Scientist: The target is a PilZ domain-containing protein from Methylocystaceae: MSTKMGELARHRALRNRFQAAHKFRIGAHVLCRIGVRAEKAPFRVTGLLPDGGSGFQYRVRGERDGVERVVTESSLEAAM

The starting binder is an antibody Fv: VH: QVQLTESGPGLVAPSQSLSITCTVSGFDVRYDVMHWVRQPPGKGLEWLVVITEEGKKYYNSALKSRLSISKDNSKSQVFLKMNSLQTDDTAMYYCARGSTLEYWGQGTTLTVSS VL: DIELTQSPATLSVTPGDSVSLSCRASQSVDALLHWYQQKSHESPRLLIKYISVRESGIPSRFSGSGSGTDFTLSINSVETEDFGMYFCQQNETKQATFGGGTKLEIK

Predicted complex (target, then binder):
């Protein structure tokens, strides 16, 4: 049975993985290419999501269409 | 409410340096981008420089050798410095907030004259 | 650097007219094209961001359209408070640039 120490270590590991350097914070203004057009479009980060197997993920809301999407960190760049 | 206020020397002799301060309130300058833009009398807008929330800096390439930007998050201030001033640097200087320049200060006039 | 060419340089109209202001980019700026209004003796004001998204508080008579290199700001039924300068701006590159502006003046 897990001890209090083992349970705490497991919780810390989960927090560290989730908090391991997400490049963008909630509220960050970012650009992403969506769909076949490859045109950069503006988004705001609305949520930080864990590594889904292809890197950290983010919930983002489109500044032009208001639609939320989940995208990978590698697909995002900071807006200037 | 968001406020941006520029302050600077007003009048400077040619070949000297400019230092202008943008003091902000109503937001935390750590979490947004800040720009400097100028406008010569009777002319259009010229973008100068940006400092991003991560502290990255991008410059108008024609002016890059003479420009610097920095910020002090604890004082809510952004600084523009420009070296080797000439008379054609005479302009209204604005600071502006956000990737889409959604908030602007009222501007401060710089006159470069001997 | 991306050059933005605005036309016409001056547009003289009577209140109630509908007008279109042009901004043409020397290369694609994706969706990163914005419009500003500047009235006499005032700071610029953001009107439209990302081609077509009105900033909060901007009247619905203002609209933006276009794509790629050709963009339009439209004003349906110009009001007296609309007279002034209009600038487009792009920030698709790390070298933001403004257009030269269009002056909207009373005929």
């Amino acid at each position: 049975m897990s001890t209090k120490m083992g349970e705490l270590a497991r919780h810390r590991a989960l927090r560290n993985r989730f908090q391991a350097a997400h490049k963008f914070r909630i509220g960050a203004h970012v650009l992403c290419r969506i769909g076949v057009r490859a045109e950069k479009a503006p988004f705001r980060v609305t949520g930080l999501l864990p590594d889904g197997g292809s890197g950290f993920q983010y919930r983002v809301r489109g500044e032009r269409d208001g639609v939320e999407r989940v995208v990978t960190e590698s697909s995002l760049e900071a807006a200037m | 409410q968001v406020q941006l206020t520029e302050s600077g020397p007003g009048l400077v002799a040619p070949s000297q340096s400019l230092s202008i301060t943008c003091t902000v309130s109503g937001f935390d300058v750590r979490y947004d981008v800040m720009h400097w833009v100028r406008q010569p009398p009777g002319k259009g807008l010229e973008w100068l420089v940006v400092i991003t929330e991560e502290g990255k800096k991008y410059y108008n390439s024609a002016l890059k050798s003479r420009l610097s930007i920095s910020k002090d998050n604890s004082k809510s201030q952004v600084f523009l410095k420009m070296n080797s001033l000439q008379t054609d640097d005479t302009a209204m200087y604005y600071c502006a907030r956000g990737s889409t320049l959604e908030y602007w200060g009222q501007g401060t006039t710089l006159t470069v004259s001997s | 650097d991306i050059e933005l060419t605005q036309s016409p340089a001056t547009l003289s109209v009577t209140p109630g007219d509908s007008v279109s202001l042009s901004c043409r980019a020397s290369q694609s700026v994706d969706a990163l094209l914005h419009w500003y209004q500047q009235k006499s003796h005032e700071s610029p004001r953001l009107l439209i961001k990302y081609i077509s998204v009105r900033e909060s508080g901007i009247p619905s008579r203002f609209s933006g359209s276009g794509s790629g290199t050709d963009f339009t700001l439209s004003i349906n039924s110009v009001e007296t408070e609309d007279f002034g300068m209009y600038f487009c701006q792009q920030n698709e590159t790390k070298q933001a640039t403004f257009g030269g502006g269009t002056k909207l003046e009373i005929k």

Where do they meet?

Colleague: Binder residues carry HC or LC for heavy or light chain, numbered sequentially along each. Target M80 lies against HC V33, W47 and V50 and LC K94, while target R25 meets HC Y31 and E53. LC D30 and E92 form salt bridges with target R33 and K40 respectively, LC L32 touches target L31, and LC Y50 rests on target P42, E63 and R64. All structures and outcomes here are computed, not measured in an assay.

Scientist: Does HC S99V with LC S52Q make the binder stick better?

Colleague: Yes, predicted binding improves, and this candidate becomes the current lead. HC S99 hydrogen-bonds to the backbone of target M80, whereas valine packs against target H29, A79 and M80. HC Y58 also gains contact with that methionine. LC 52 only grazes target R64 either way, so the added nonpolar packing is the likelier cause.

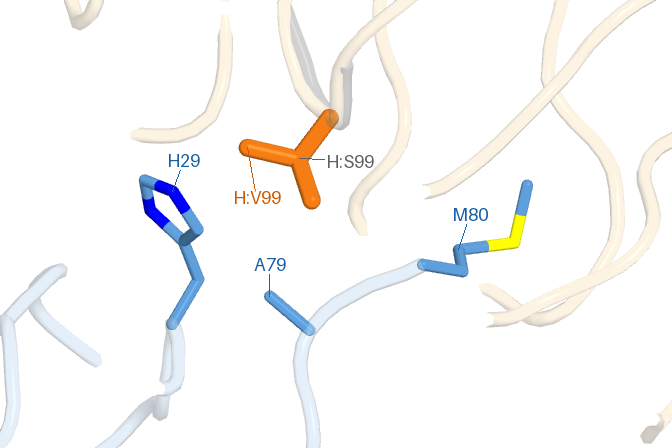
HC S99V beside target H29, A79 and M80, with the old side chain gray, the new orange and target residues blue. Throughout, dashed lines are the polar contacts of just the one model drawn; the text goes by what most predictions agree on, which may be fewer bonds.

Scientist: How do LC L32Q, Y50W and N91S alter recognition?

Colleague: Predicted recognition worsens sharply, so the lead stays. No reliable pose emerges to show new contacts. Polar glutamine may suit target L31 poorly, and tryptophan may not fit where tyrosine meets target P42, E63 and R64. LC N91 only skims target M80 in the lead.

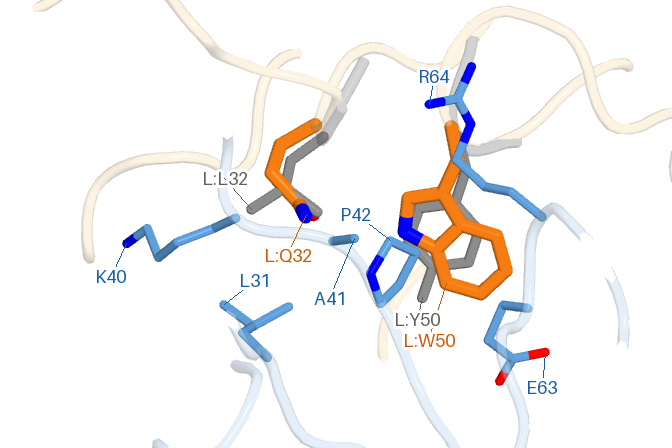
LC Y50W and L32Q, laid onto the earlier pose, with target L31, P42, E63 and R64.

Scientist: Do LC S28D, D30E and E92R make it a weaker binder?

Colleague: Yes, a much weaker one in the prediction, and they are dropped. LC E92 pairs with target K40, but arginine puts positive charge near target R33 and K40, a plausible source of repulsion. LC E30 keeps the hydrogen bond to target K40's backbone and bridges to target R33, while LC 28 makes no stable contact either way.

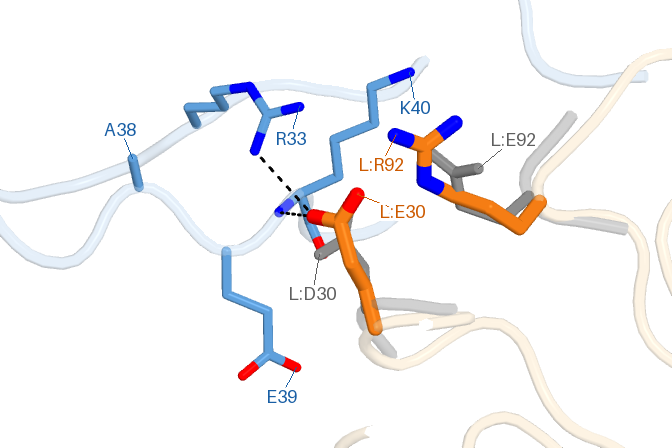
LC D30E and E92R with target R33, E39 and K40.

Scientist: After LC L32W and Y50G, how well does it bind?

Colleague: Probably far less well, by the prediction, so neither is kept. The candidate cannot be placed reliably. Glycine removes the ring that covers target P42, E63 and R64, and tryptophan may crowd target L31; either could be responsible.

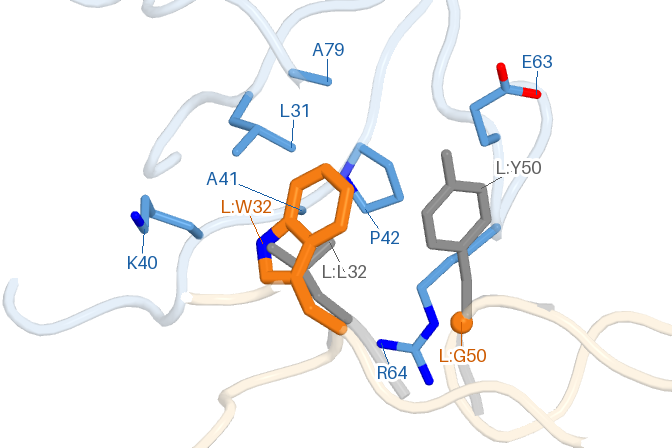
LC L32W and Y50G, laid onto the earlier pose, with target L31, P42, E63 and R64.

Scientist: Do HC Y31F, HC V99P and LC Q52D tighten binding?

Colleague: Yes, modelled binding improves, making this the current lead. LC D52 forms a salt bridge with target R64, which glutamine hardly reaches. HC F31 keeps the contacts with target R25, and HC P99 those with target H29, A79 and M80, perhaps stiffening the loop. HC H35 gains a hydrogen bond to target M80's backbone, and LC I51 packs against target R64. No single replacement can take the credit.

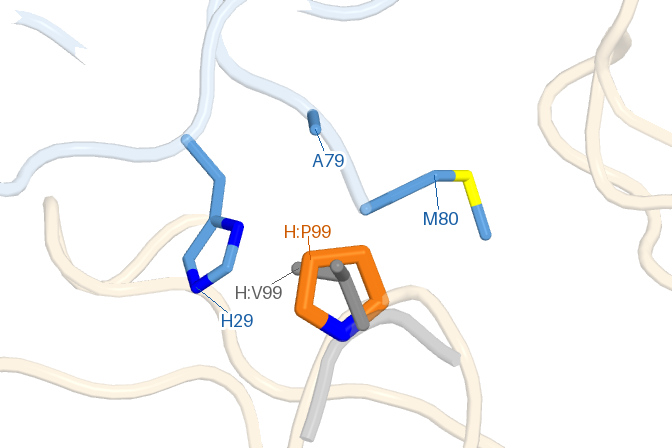
HC V99P with target H29, A79 and M80.

Scientist: What do HC T52S, LC D30S and LC A96L do to recognition?

Colleague: Computed recognition is about unchanged, and the lead stands. LC S30 keeps the hydrogen bond to target K40's backbone but loses the salt bridge to target R33, and LC E92 loses its bridge to target K40. These charge pairs may therefore be dispensable. HC 52 and LC 96 at most brush target M80.

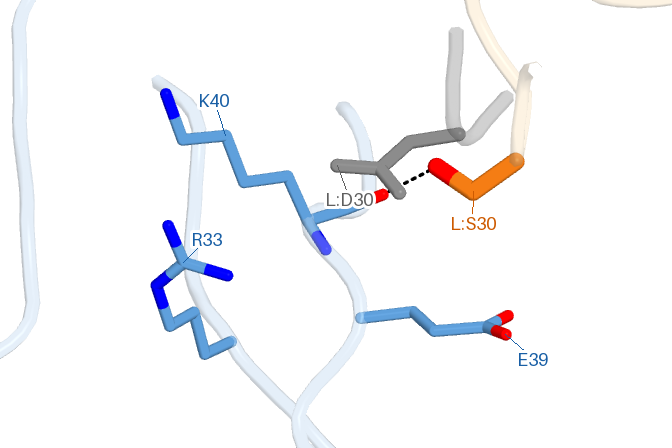
LC D30S with target R33, E39 and K40.

Scientist: Do LC L32M and E92V weaken it?

Colleague: It is predicted to be roughly equivalent, so neither is adopted. Methionine packs against target L31 as leucine does. Valine gives up the salt bridge to target K40, though its backbone hydrogen-bonds to that residue. A neutral side chain thus seems easier to accept here than the earlier arginine.

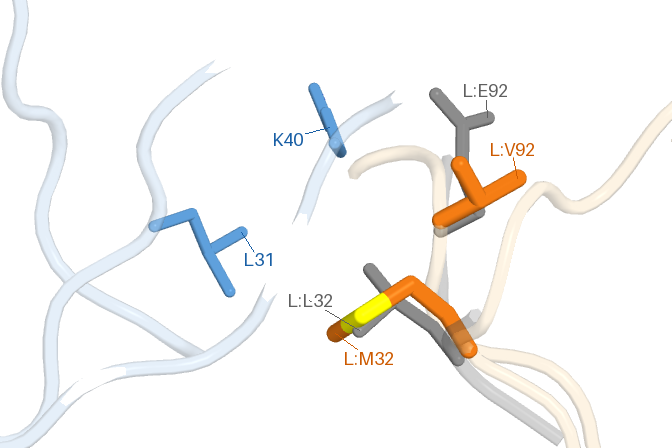
LC E92V and L32M with target L31 and K40.

Scientist: How well does it bind with HC F31L and LC Y50I?

Colleague: Much less well is the expectation, and the lead is retained. No dependable pose results. In the lead, HC F31 lies against target R25 and LC Y50 against target P42, E63 and R64. Both aromatic rings go at once, so this candidate alone cannot say which matters.

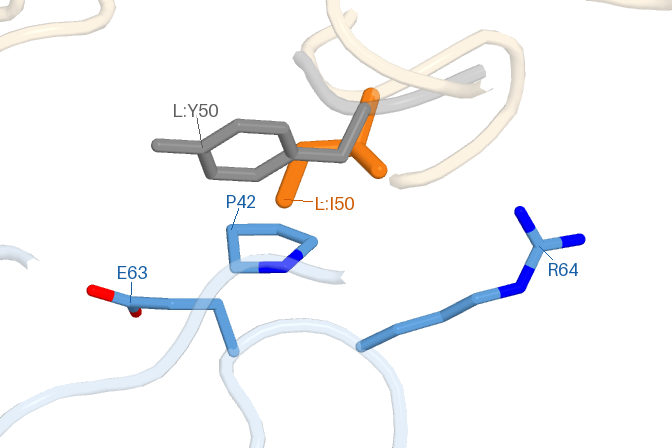
LC Y50I with target P42, E63 and R64.

Scientist: Do HC E54D, HC Y58I and LC N91D help it stick?

Colleague: No, predicted binding is far worse, and they are discarded. In the lead, HC E54 only grazes target A78, and the other two target M80. With no trustworthy new pose, the contacts do not explain the loss.

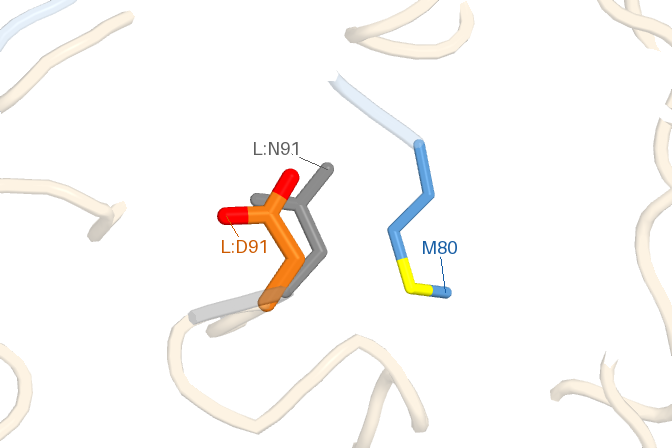
LC N91D, laid onto the earlier pose, with target M80.

Scientist: How does recognition respond to HC F31W and E53A?

Colleague: It stays about level in the prediction, so the lead holds. Tryptophan still packs against target R25 but without the backbone hydrogen bond, and alanine loses the salt bridge to that arginine. LC K94 also leaves target M80. The polar bonds to target R25 appear to matter little, unless the larger ring compensates.

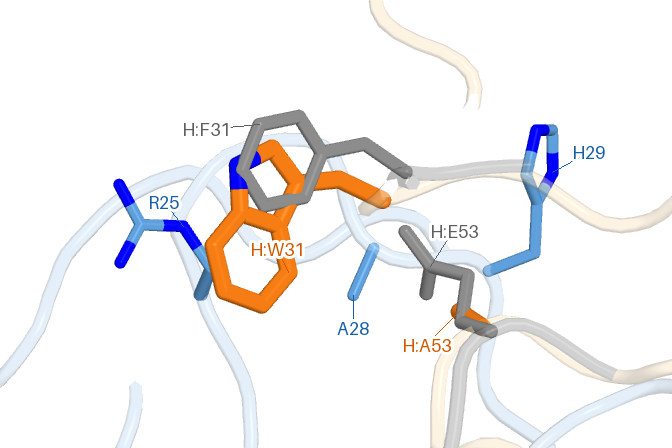
HC F31W and E53A with target R25, A28 and H29.

Scientist: Is the binder weaker with LC L32V and V53Y?

Colleague: Yes, far weaker as modelled, so both are left behind. The shorter valine scarcely reaches target L31, while tyrosine keeps the packing on target R64 and adds a hydrogen bond to its backbone. Elsewhere, HC D32 and E53 gain hydrogen bonds to target H29, HC F31 and E53 lose their polar bonds to target R25, and LC D30 stops packing against target E39. Lost packing or a shifted pose may outweigh the new bonds.

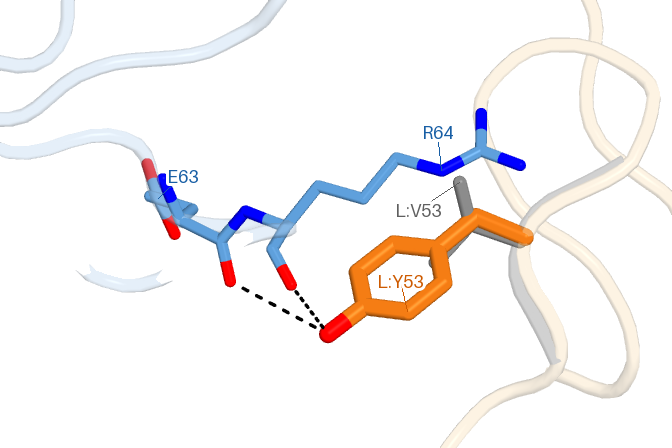
LC V53Y with target E63 and R64, the old binder laid onto the new pose.

Scientist: After HC F31L and LC A31M, how does it bind?

Colleague: Probably better, the prediction says, and this becomes the current lead. LC A31 touches only target R64, whereas the long, flexible methionine also reaches target I34, A41 and P42. LC L32 gains target K40, and LC I51 loses target R64. HC L31 preserves the contacts with target R25, so covering that nonpolar patch with methionine plausibly explains the gain. Leucine's acceptability here also points to LC Y50I as the trouble in the earlier pairing.

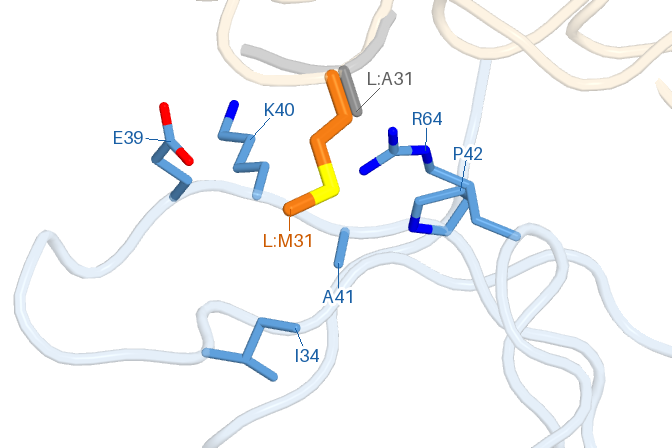
LC A31M with target I34, A41, P42 and R64.

Scientist: Do LC Y50N and N91R improve binding?

Colleague: No, computed binding is much worse, and the lead is unchanged. There is no reliable pose. Asparagine probably cannot reproduce tyrosine's broad contact with target P42, E63 and R64, and arginine may bring unwelcome bulk and charge near target M80.

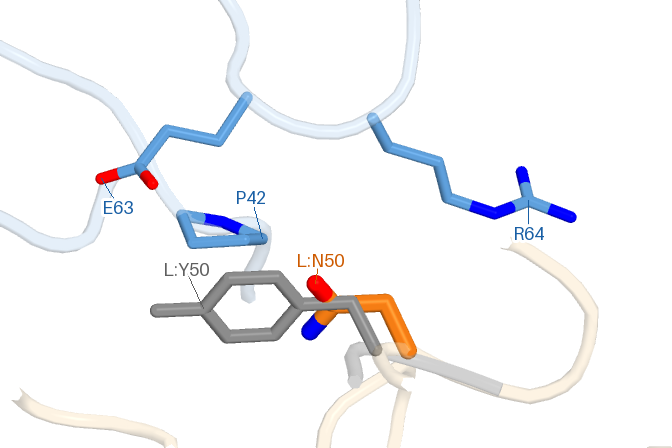
LC Y50N with target P42, E63 and R64.

Scientist: How do HC L31I, HC P99L and LC L32V affect recognition?

Colleague: Predicted recognition falls steeply, and none is kept. The new contacts are uncertain. Isoleucine changes the shape facing target R25, losing proline may loosen the loop against target H29, A79 and M80, and valine may again fall short of target L31.

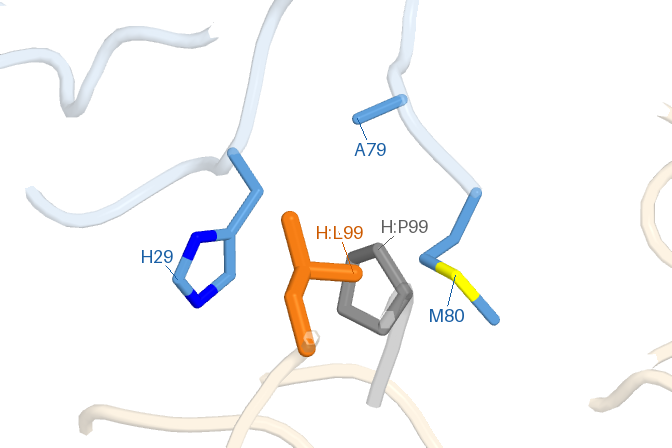
HC P99L with target H29, A79 and M80.

Scientist: Do HC H35F and LC L32A make it weaker?

Colleague: Yes, it is predicted to be much weaker, so the lead remains. No pose is convincing, but phenylalanine cannot make histidine's hydrogen bond to target M80's backbone, and alanine is probably too small to match leucine's packing on target L31 and K40.

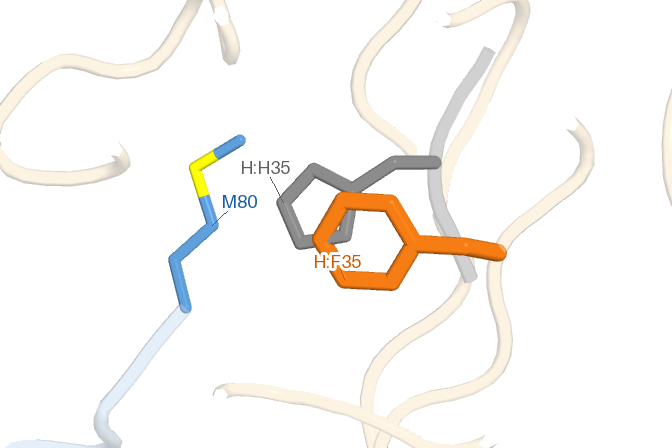
HC H35F with target M80.

Scientist: With HC P99I, LC D30H and LC K94V, how well does it bind?

Colleague: Probably far less well, as computed, and the candidate is set aside. Its placement is uncertain. It replaces the proline against target H29, A79 and M80, along with LC D30 and K94, which bridge to target R33 and E77 respectively. Their contributions cannot be separated.

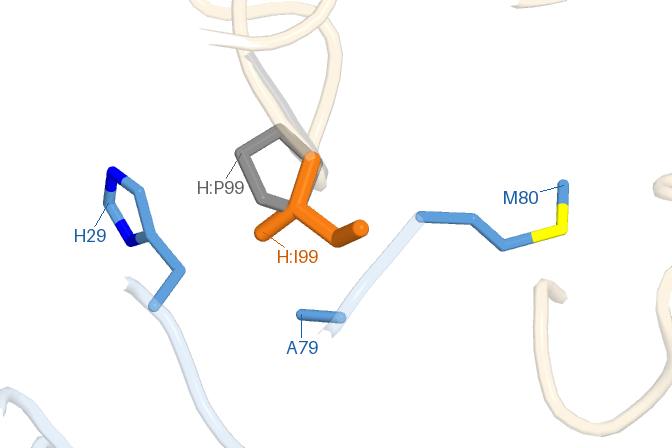
HC P99I, laid onto the earlier pose, with target H29, A79 and M80.

Scientist: Which design is best overall?

Colleague: The one carrying HC Y31L and S99P with LC A31M and S52D, predicted to bind far better than the start: VH: QVQLTESGPGLVAPSQSLSITCTVSGFDVRLDVMHWVRQPPGKGLEWLVVITEEGKKYYNSALKSRLSISKDNSKSQVFLKMNSLQTDDTAMYYCARGPTLEYWGQGTTLTVSS VL: DIELTQSPATLSVTPGDSVSLSCRASQSVDMLLHWYQQKSHESPRLLIKYIDVRESGIPSRFSGSGSGTDFTLSINSVETEDFGMYFCQQNETKQATFGGGTKLEIK

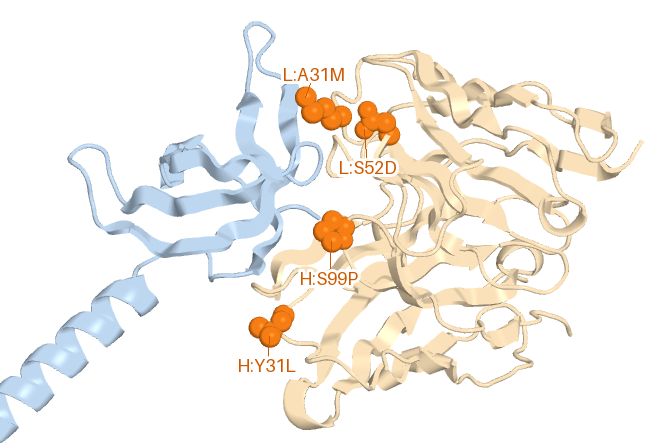
The final complex, with the target pale blue, the binder pale orange and side chains that differ from the start as orange spheres.

Scientist: What does this target want from a binder?

Colleague: The predictions favor nonpolar packing in two areas. Around target M80, they favor keeping HC V33, W47 and V50, with proline at HC 99 and a hydrogen-bonding histidine at HC 35. Across the target's strands and R64, they favor methionine at LC 31, leucine or methionine at LC 32, tyrosine at LC 50 and aspartate at LC 52. HC 31 accepts leucine or an aromatic against target R25, and the salt bridges from HC 53, LC 30 and LC 92 look optional.

They disfavor replacing LC Y50 or N91, shrinking LC 32, and placing positive charge at LC 92 near target R33 and K40. Because the replacements come in groups, each of these preferences is an inference.